The starting design was a 117-residue nanobody set against LacR, the lactose PTS family porter repressor of Centipeda periodontii. All structures and outcomes described here were computed rather than measured, and real binding may differ.

The target sequence, possibly a single domain: MYQQASLTYGKGIINLTRFAFPLFRQFVIIRCDEPIGNDIQSLKLIFFNGQGIWISGNVNDEKWFSSEFLFLLRKIYRILKQNRQFRSENCIPLLYYDPEGICVNSFIDEEATLWTLYNASKSRKYKVFSFSKPMDVYDVWSDKIIGEGIKQVKISIDAGEVTCLKLQGEE

The starting binder: QVQLQESGGGLVQPGGSLRLSCAASGSVSNILAMGWYRQAPGKQREPVAISTRRIGPVYAEPVKGRFTISRDNAQNKVYLQMNSLKPEDTAVYYCWLKRSNSGRGSWGQGTQVTVSS

This is the structural model for those sequences.
Amino acid sequence: MYQQASLTYGKGIINLTRFAFPLFRQFVIIRCDEPIGNDIQSLKLIFFNGQGIWISGNVNDEKWFSSEFLFLLRKIYRILKQNRQFRSENCIPLLYYDPEGICVNSFIDEEATLWTLYNASKSRKYKVFSFSKPMDVYDVWSDKIIGEGIKQVKISIDAGEVTCLKLQGEE
Amino acid sequence: QVQLQESGGGLVQPGGSLRLSCAASGSVSNILAMGWYRQAPGKQREPVAISTRRIGPVYAEPVKGRFTISRDNAQNKVYLQMNSLKPEDTAVYYCWLKRSNSGRGSWGQGTQVTVSS
Repeated sequence: MYQQASLTYGKGIINLTRFAFPLFRQFVIIRCDEPIGNDIQSLKLIFFNGQGIWISGNVNDEKWFSSEFLFLLRKIYRILKQNRQFRSENCIPLLYYDPEGICVNSFIDEEATLWTLYNASKSRKYKVFSFSKPMDVYDVWSDKIIGEGIKQVKISIDAGEVTCLKLQGEE
Repeated sequence: QVQLQESGGGLVQPGGSLRLSCAASGSVSNILAMGWYRQAPGKQREPVAISTRRIGPVYAEPVKGRFTISRDNAQNKVYLQMNSLKPEDTAVYYCWLKRSNSGRGSWGQGTQVTVSS
């Protein structure tokens, strides 16, 4: 599937088709031979939705994309590729939805639950999530352990930013 | 194929309580998540409370502390206890269920909740 390099998410934050038909993997194609508007926010929303990214050609930061865009693209691409939960059909769009704050999508396989989080508001937001059983919580975005065997996690996300948590624990 | 039927909606004064019930029938094995969404007129459908198998209930921030989701796995039912109701809770409430390794989840028909003085 071919997609334009300029990435825009209309009015919504959820790609319903991606979640309704997870076995039909959607890929956004990033091409080095087409200029884009350096649409950082669209790239974050692609990550939030756990969509595939295909990089066509040799992407470089001199000619086609800002340094900020390329840094984010490479980070997001690596995280999407390395975390198998993004390829699971067991996904839940908007597991948690705060139109004035943090929203969460969930991607689940036999090894872990992966959460993508997005702050849809214009200010920094906090959210405390509680678990019914102890969980090991890893911040995939920062590459840091948040806690092991914890029953609560407090997440802070700047306006318009994304993050990603991996949750592991006994069933 | 899963079929969902909601009940328990109605008209209530601010500060009141309601308990919604959802009965699931059909092929209800291997439930990944069950819960409630709501849609007010002119607004997008939004999650309210979702009970997941692995991490337990997740509540939307506007309802946290006021609403409680619970499940009866033997009867394949999910409940939403709604306390301290406010006018902004007025919406059609939809039951939702997703089974493991299914494409999309299943929706109920919805039940109207109206909070008005």

Numbering runs sequentially along each chain, not by an antibody scheme. The binder's CDR2 lay across a hydrophobic patch, with I50 on target L95, V58 on target L95 and Y96, and I55 on target W115, while R53 and R54 formed salt bridges with target E171. In CDR1, L32 rested on target N90 and I108. CDR3 hydrogen-bonded to the target loop carrying E89 and N90, and framework residue E61 reached target Y96 and K127.

In trial 1, N101G was predicted to reduce binding. Binder N101 had leaned on target E89 and hydrogen-bonded to target N90 through both backbone and side chain. Glycine removes that side chain and adds flexibility, which may have loosened this version of CDR3. The variant could not be placed reliably, leaving its new contacts unknown.

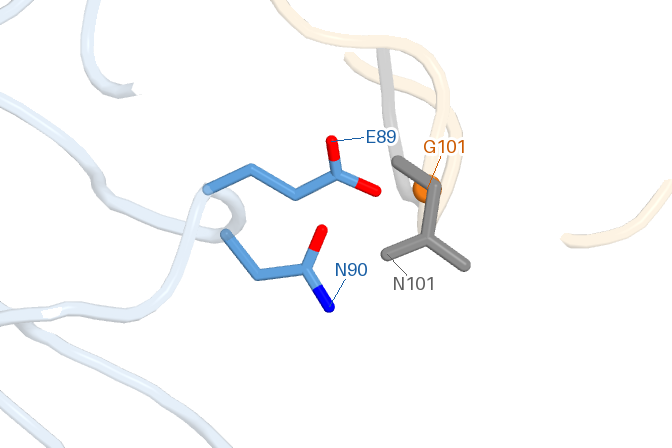
N101G beside target E89 and N90, with the old side chain in gray, the new residue in orange and the target's residues in blue. Here and below, any dashes link polar atoms that lie close in one sampled model; only those that persist from model to model count as bonds in the text.

Trial 2 combined I50V, G56Y and S100G, and was expected to show far weaker binding than the baseline. Binder I50 had touched target L95, while G56 and S100 only grazed target S132 and N90, respectively. No dependable pose emerged. Tyrosine may have crowded position 56, but its effect was not isolated.

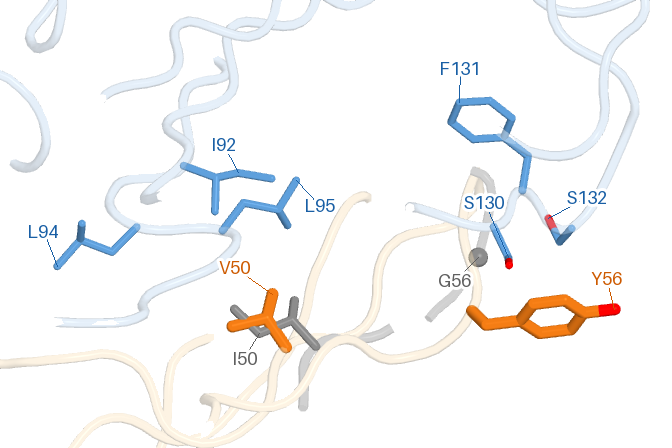
I50V and G56Y near target L95, S130 and S132.

Binding was next assessed for G56S, N101H and G103N in trial 3, and the variant was modelled to bind much less strongly. It replaced the asparagine bonded to target N90 and two glycines at the edge of the interface. Those glycines may have allowed useful loop shapes, though the placement was too uncertain to tell.

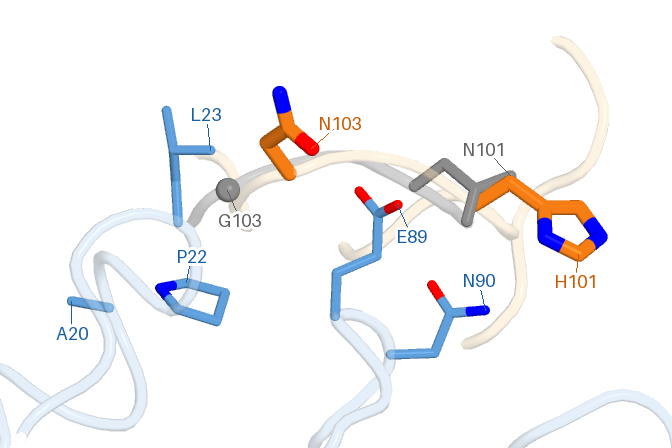
N101H and G103N near target P22, E89 and N90.

Given L32I, R54Y, S100G and N101M in trial 4, the binder was predicted to bind far worse, and it found no settled position. Tyrosine could not reproduce the salt bridge from binder R54 to target E171, nor methionine the side-chain hydrogen bond to target N90. Either loss could have contributed.

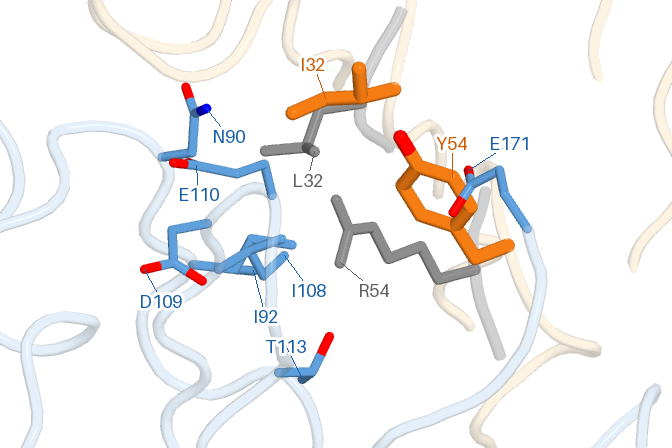
R54Y and L32I laid onto the baseline pose, near target N90, I108 and E171.

Introducing A33S, R53N and G56A in trial 5 lowered the predicted affinity. Binder A33 had sat against target I92, a nonpolar neighbour with little to offer a hydroxyl, and R53 had paired its charge with target E171. Both changes were plausible costs, although no trustworthy pose was available to check them.

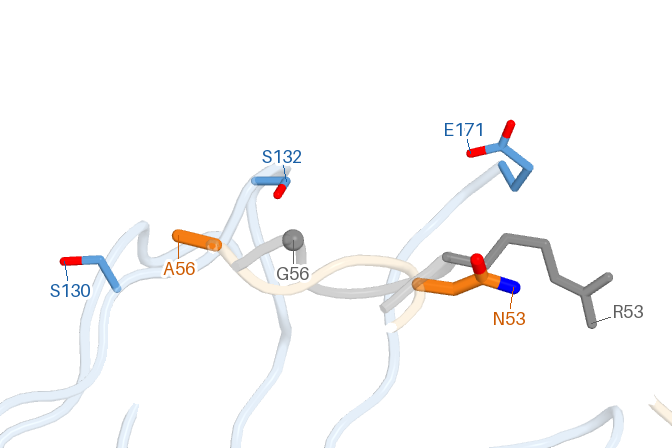
G56A and R53N near target S130, S132 and E171.

In trial 6, I55Y appeared to impair modelled binding severely. Binder I55 had pressed against target W115 while its backbone hydrogen-bonded to that of target S132. The variant had no clear placement, so the cause is an inference: the large, polar-tipped ring probably did not fit where isoleucine had.

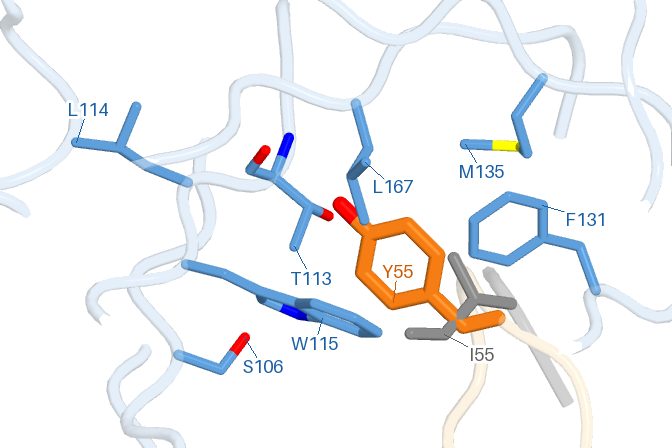
I55Y laid onto the baseline pose, among target W115, F131 and L167.

In trial 7, R53M, P57Y and S100N together reduced predicted binding and left the pose unresolved. Binder P57 had made no lasting target contact, and S100 only brushed target N90. Removing the charge that linked binder R53 to target E171 was the most visible cost, but losing proline could also have relaxed CDR2.

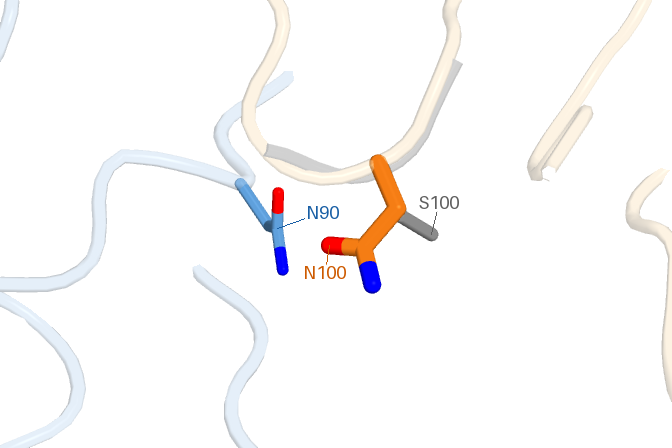
S100N laid onto the baseline pose, beside target N90.

The trial 8 variant, with L32Y, R53E, N101K and S102H, was expected to bind far more weakly than the baseline. Glutamate at binder position 53 would tend to repel target E171, its former partner, and the other edits added bulk around target E89 and N90. No reliable structure distinguished these possibilities.

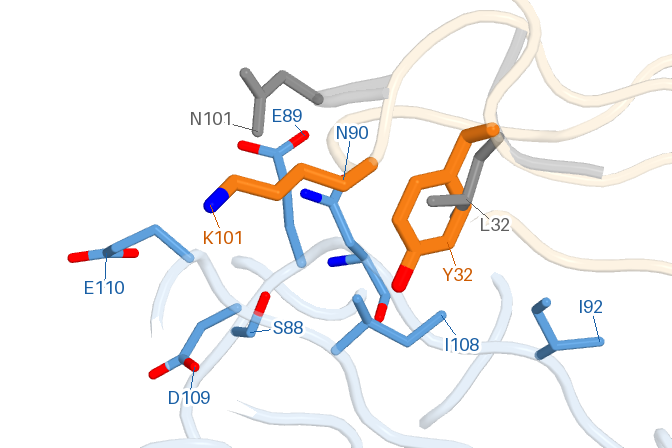
N101K and L32Y laid onto the baseline pose, near target E89, N90 and I108.

Trial 9 assessed V58I alone, and the variant was computed to bind much more strongly. Binder I58 touched target L95 and Y96 just as valine had, but its extra carbon probably filled the hydrophobic space better while preserving the branch next to the backbone. Elsewhere, binder Q44 gained contact with target Y9 and hydrogen bonds to the backbone of target T8 and G10, suggesting that the nanobody had settled differently. V58I was carried forward into the baseline.

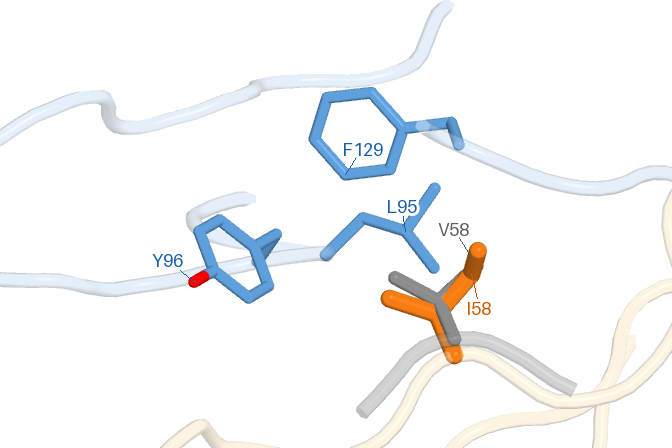
V58I beside target L95, Y96 and F129.

With R53P, R54K and G56V in trial 10, the binder was predicted to bind far worse. Both arginines had formed salt bridges with target E171, and R54 also bonded to the backbone of target E110. Lysine keeps the charge but has fewer hydrogen-bond donors, while proline and valine restrict the backbone. CDR2 may have been distorted, though its placement was uncertain.

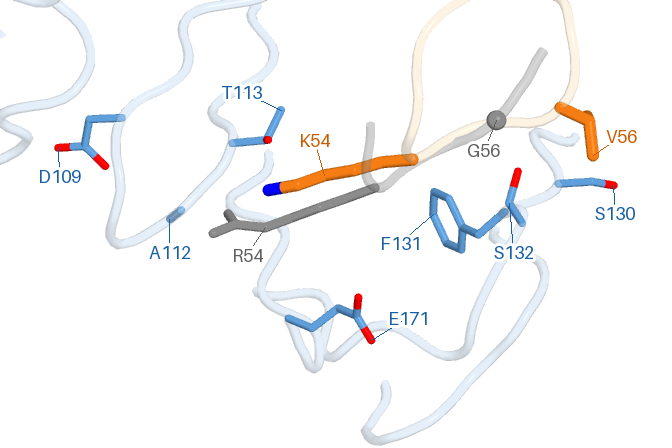
R54K and G56V near target T113, S132 and E171.

Introducing L32F, I55L, I58V and S102I in trial 11 sharply lowered the expected affinity, and no firm pose remained. Returning to valine against target L95 and Y96 undid the edit from trial 9. Leucine may also have fitted poorly where binder I55 had nestled among target W115, F131 and L167.

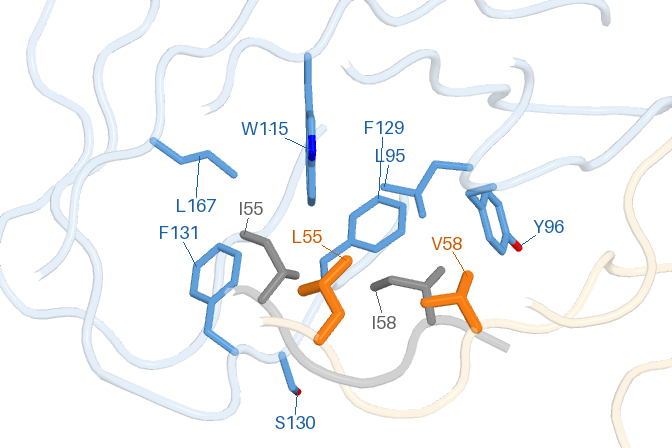
I55L and I58V among target L95, Y96, W115 and L167.

In trial 12, S102V appeared to impair predicted binding greatly. The backbone hydrogen bond to target E89 survived. Elsewhere, binder K98 lost its packing against target N90 and binder R45 its bond to target Y9, while binder R54 traded a hydrogen bond to target E110 for bonds to T113 and S132. These mixed shifts did not clearly explain so large a drop.

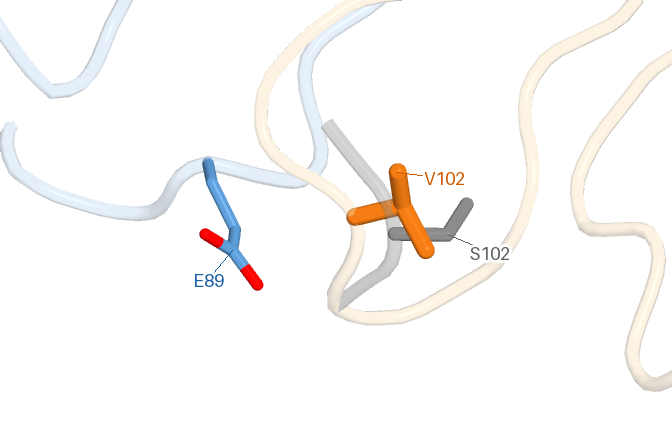
S102V beside target E89.

In trial 13, T52V, N101G, S102V and G103T together boosted predicted binding. Binder T52 had only skimmed target I92 and L95, whereas valine, with a methyl in place of the hydroxyl, settled against L95. Binder T103 met target P22 and hydrogen-bonded to E89, G101 and V102 kept their backbone bonds, and binder S100 gained a hydrogen bond to target N90. Some packing was lost, including that of binder R104 on target A20.

All four edits entered the baseline. N101G and S102V had each been unfavorable alone, so their companions presumably outweighed those costs or changed what the loop could accommodate. No single edit could take the credit.

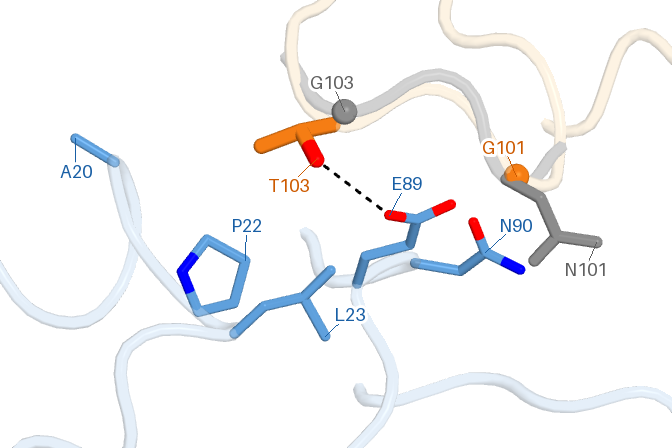
G103T and N101G near target P22, E89 and N90.

The L32W, G101T and V102L variant of trial 14 was expected to show far weaker binding than this baseline. All three side chains grew, one against target N90 and I108 and two where the binder's backbone held target E89 and N90. Crowding was a reasonable guess, but the complex could not be modelled with confidence.

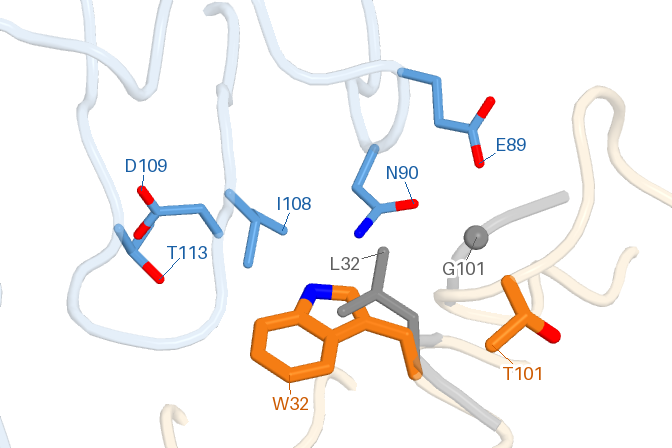
L32W and G101T laid onto the baseline pose, near target E89, N90 and I108.

Trial 15 assessed M34V, I50V and R104G, and the variant was modelled to bind more strongly. Binder V50 kept the contact with target L95, position 34 had no stable target contact before or after, and G104 gave up a faint touch on target A20 and F21. Binder K98 also lost a hydrogen bond to the backbone of target E89. The contacts did not account for the gain. All three edits were carried forward.

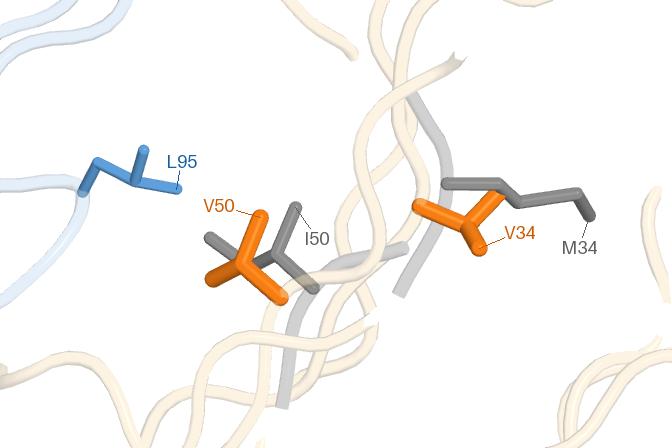
I50V and M34V with target L95.

Given V50L in trial 16, the binder was predicted to bind worse. Leucine still touched target L95, but binder I55 shifted its packing from target L167 to F131. The longer, differently branched side chain may have nudged CDR2, so keeping a hydrophobic contact did not guarantee an equally good fit.

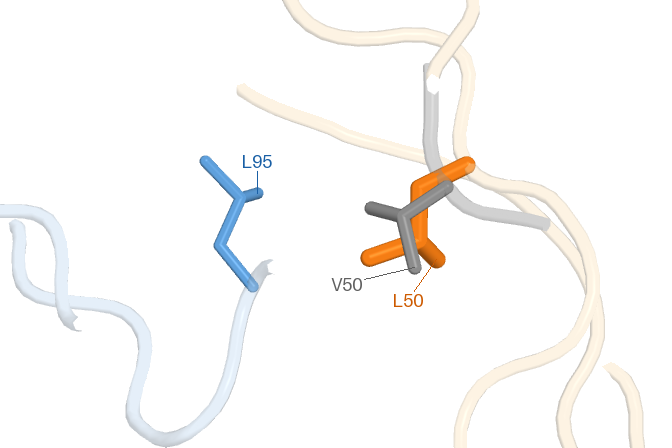
V50L beside target L95.

Introducing L32P, R54P, I58L and T103V in trial 17 greatly lowered the computed affinity and left no convincing pose. Proline constrains the backbone, and here it replaced both the leucine on target N90 and I108 and the arginine paired with target E171. I58L also reshaped the side chain lying on target L95, Y96 and W115, so several causes were possible.

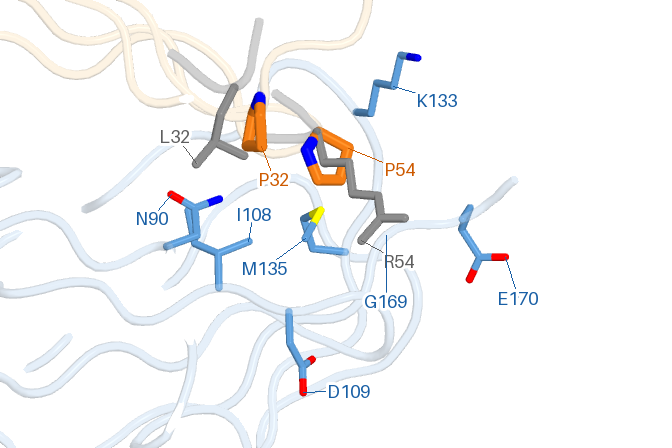
R54P and L32P near target N90, I108 and E170.

In trial 18, V52D, I58R, G101I and V102I appeared to impair modelled binding severely. Binder V52 and I58 had covered the hydrophobic surface around target L95, where burying charged groups would probably be costly. The isoleucines might also have crowded target E89 and N90, though the new contacts could not be established.

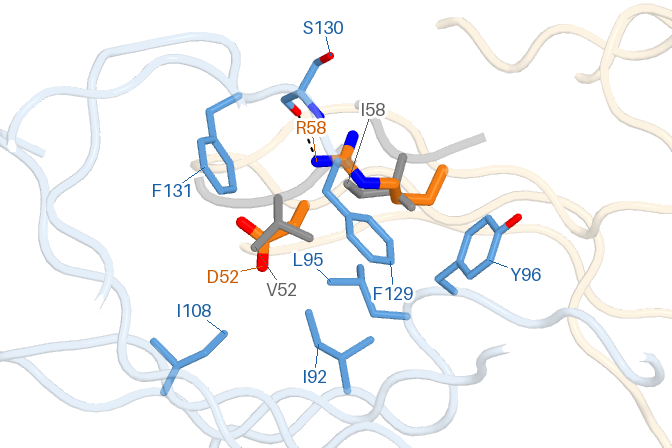
I58R and V52D among target I92, L95 and Y96.

The best design overall came from trial 15 and carried M34V, I50V, T52V, V58I, N101G, S102V, G103T and R104G. It was predicted to bind far better than the start, with a confidently modelled interface.

Its sequence: QVQLQESGGGLVQPGGSLRLSCAASGSVSNILAVGWYRQAPGKQREPVAVSVRRIGPIYAEPVKGRFTISRDNAQNKVYLQMNSLKPEDTAVYYCWLKRSGVTGGSWGQGTQVTVSS

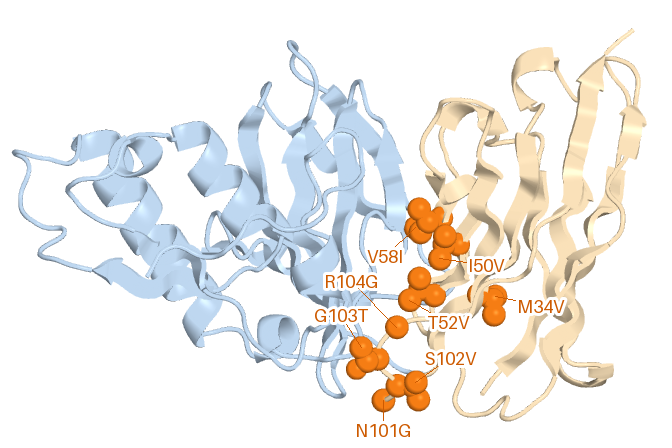
The final complex, with the target in pale blue, the binder in pale orange and the side chains that differ from the start as orange spheres.

Against this target, the predictions favored compact, branched hydrophobic side chains in CDR2: V50 on target L95, V52 on target I92 and L95, I55 on target W115 and L167, and I58 on target L95, Y96 and W115. Single edits gave the clearest evidence, preferring isoleucine to valine at 58, valine to leucine at 50, and isoleucine to tyrosine at 55.

Around that core, the favored binder kept L32 on target N90 and I108, W96 on target I92, a positive R54 by target E171 and a negative E61 by target K127, with Q44 bonding to the target backbone at G10 and K11. Its CDR3 held target E89 and N90 through the S100 side chain and the backbone of G101 and V102, while T103 rested on target P22. The edits at 101 to 103 were favored as a set with T52V and are best kept together.

The predictions disfavored variants that put charge into the hydrophobic patch, removed the CDR2 arginines, introduced loop prolines, or replaced binder L32 or G56. Those warnings came from combined edits, so each is less certain than the single-edit comparisons.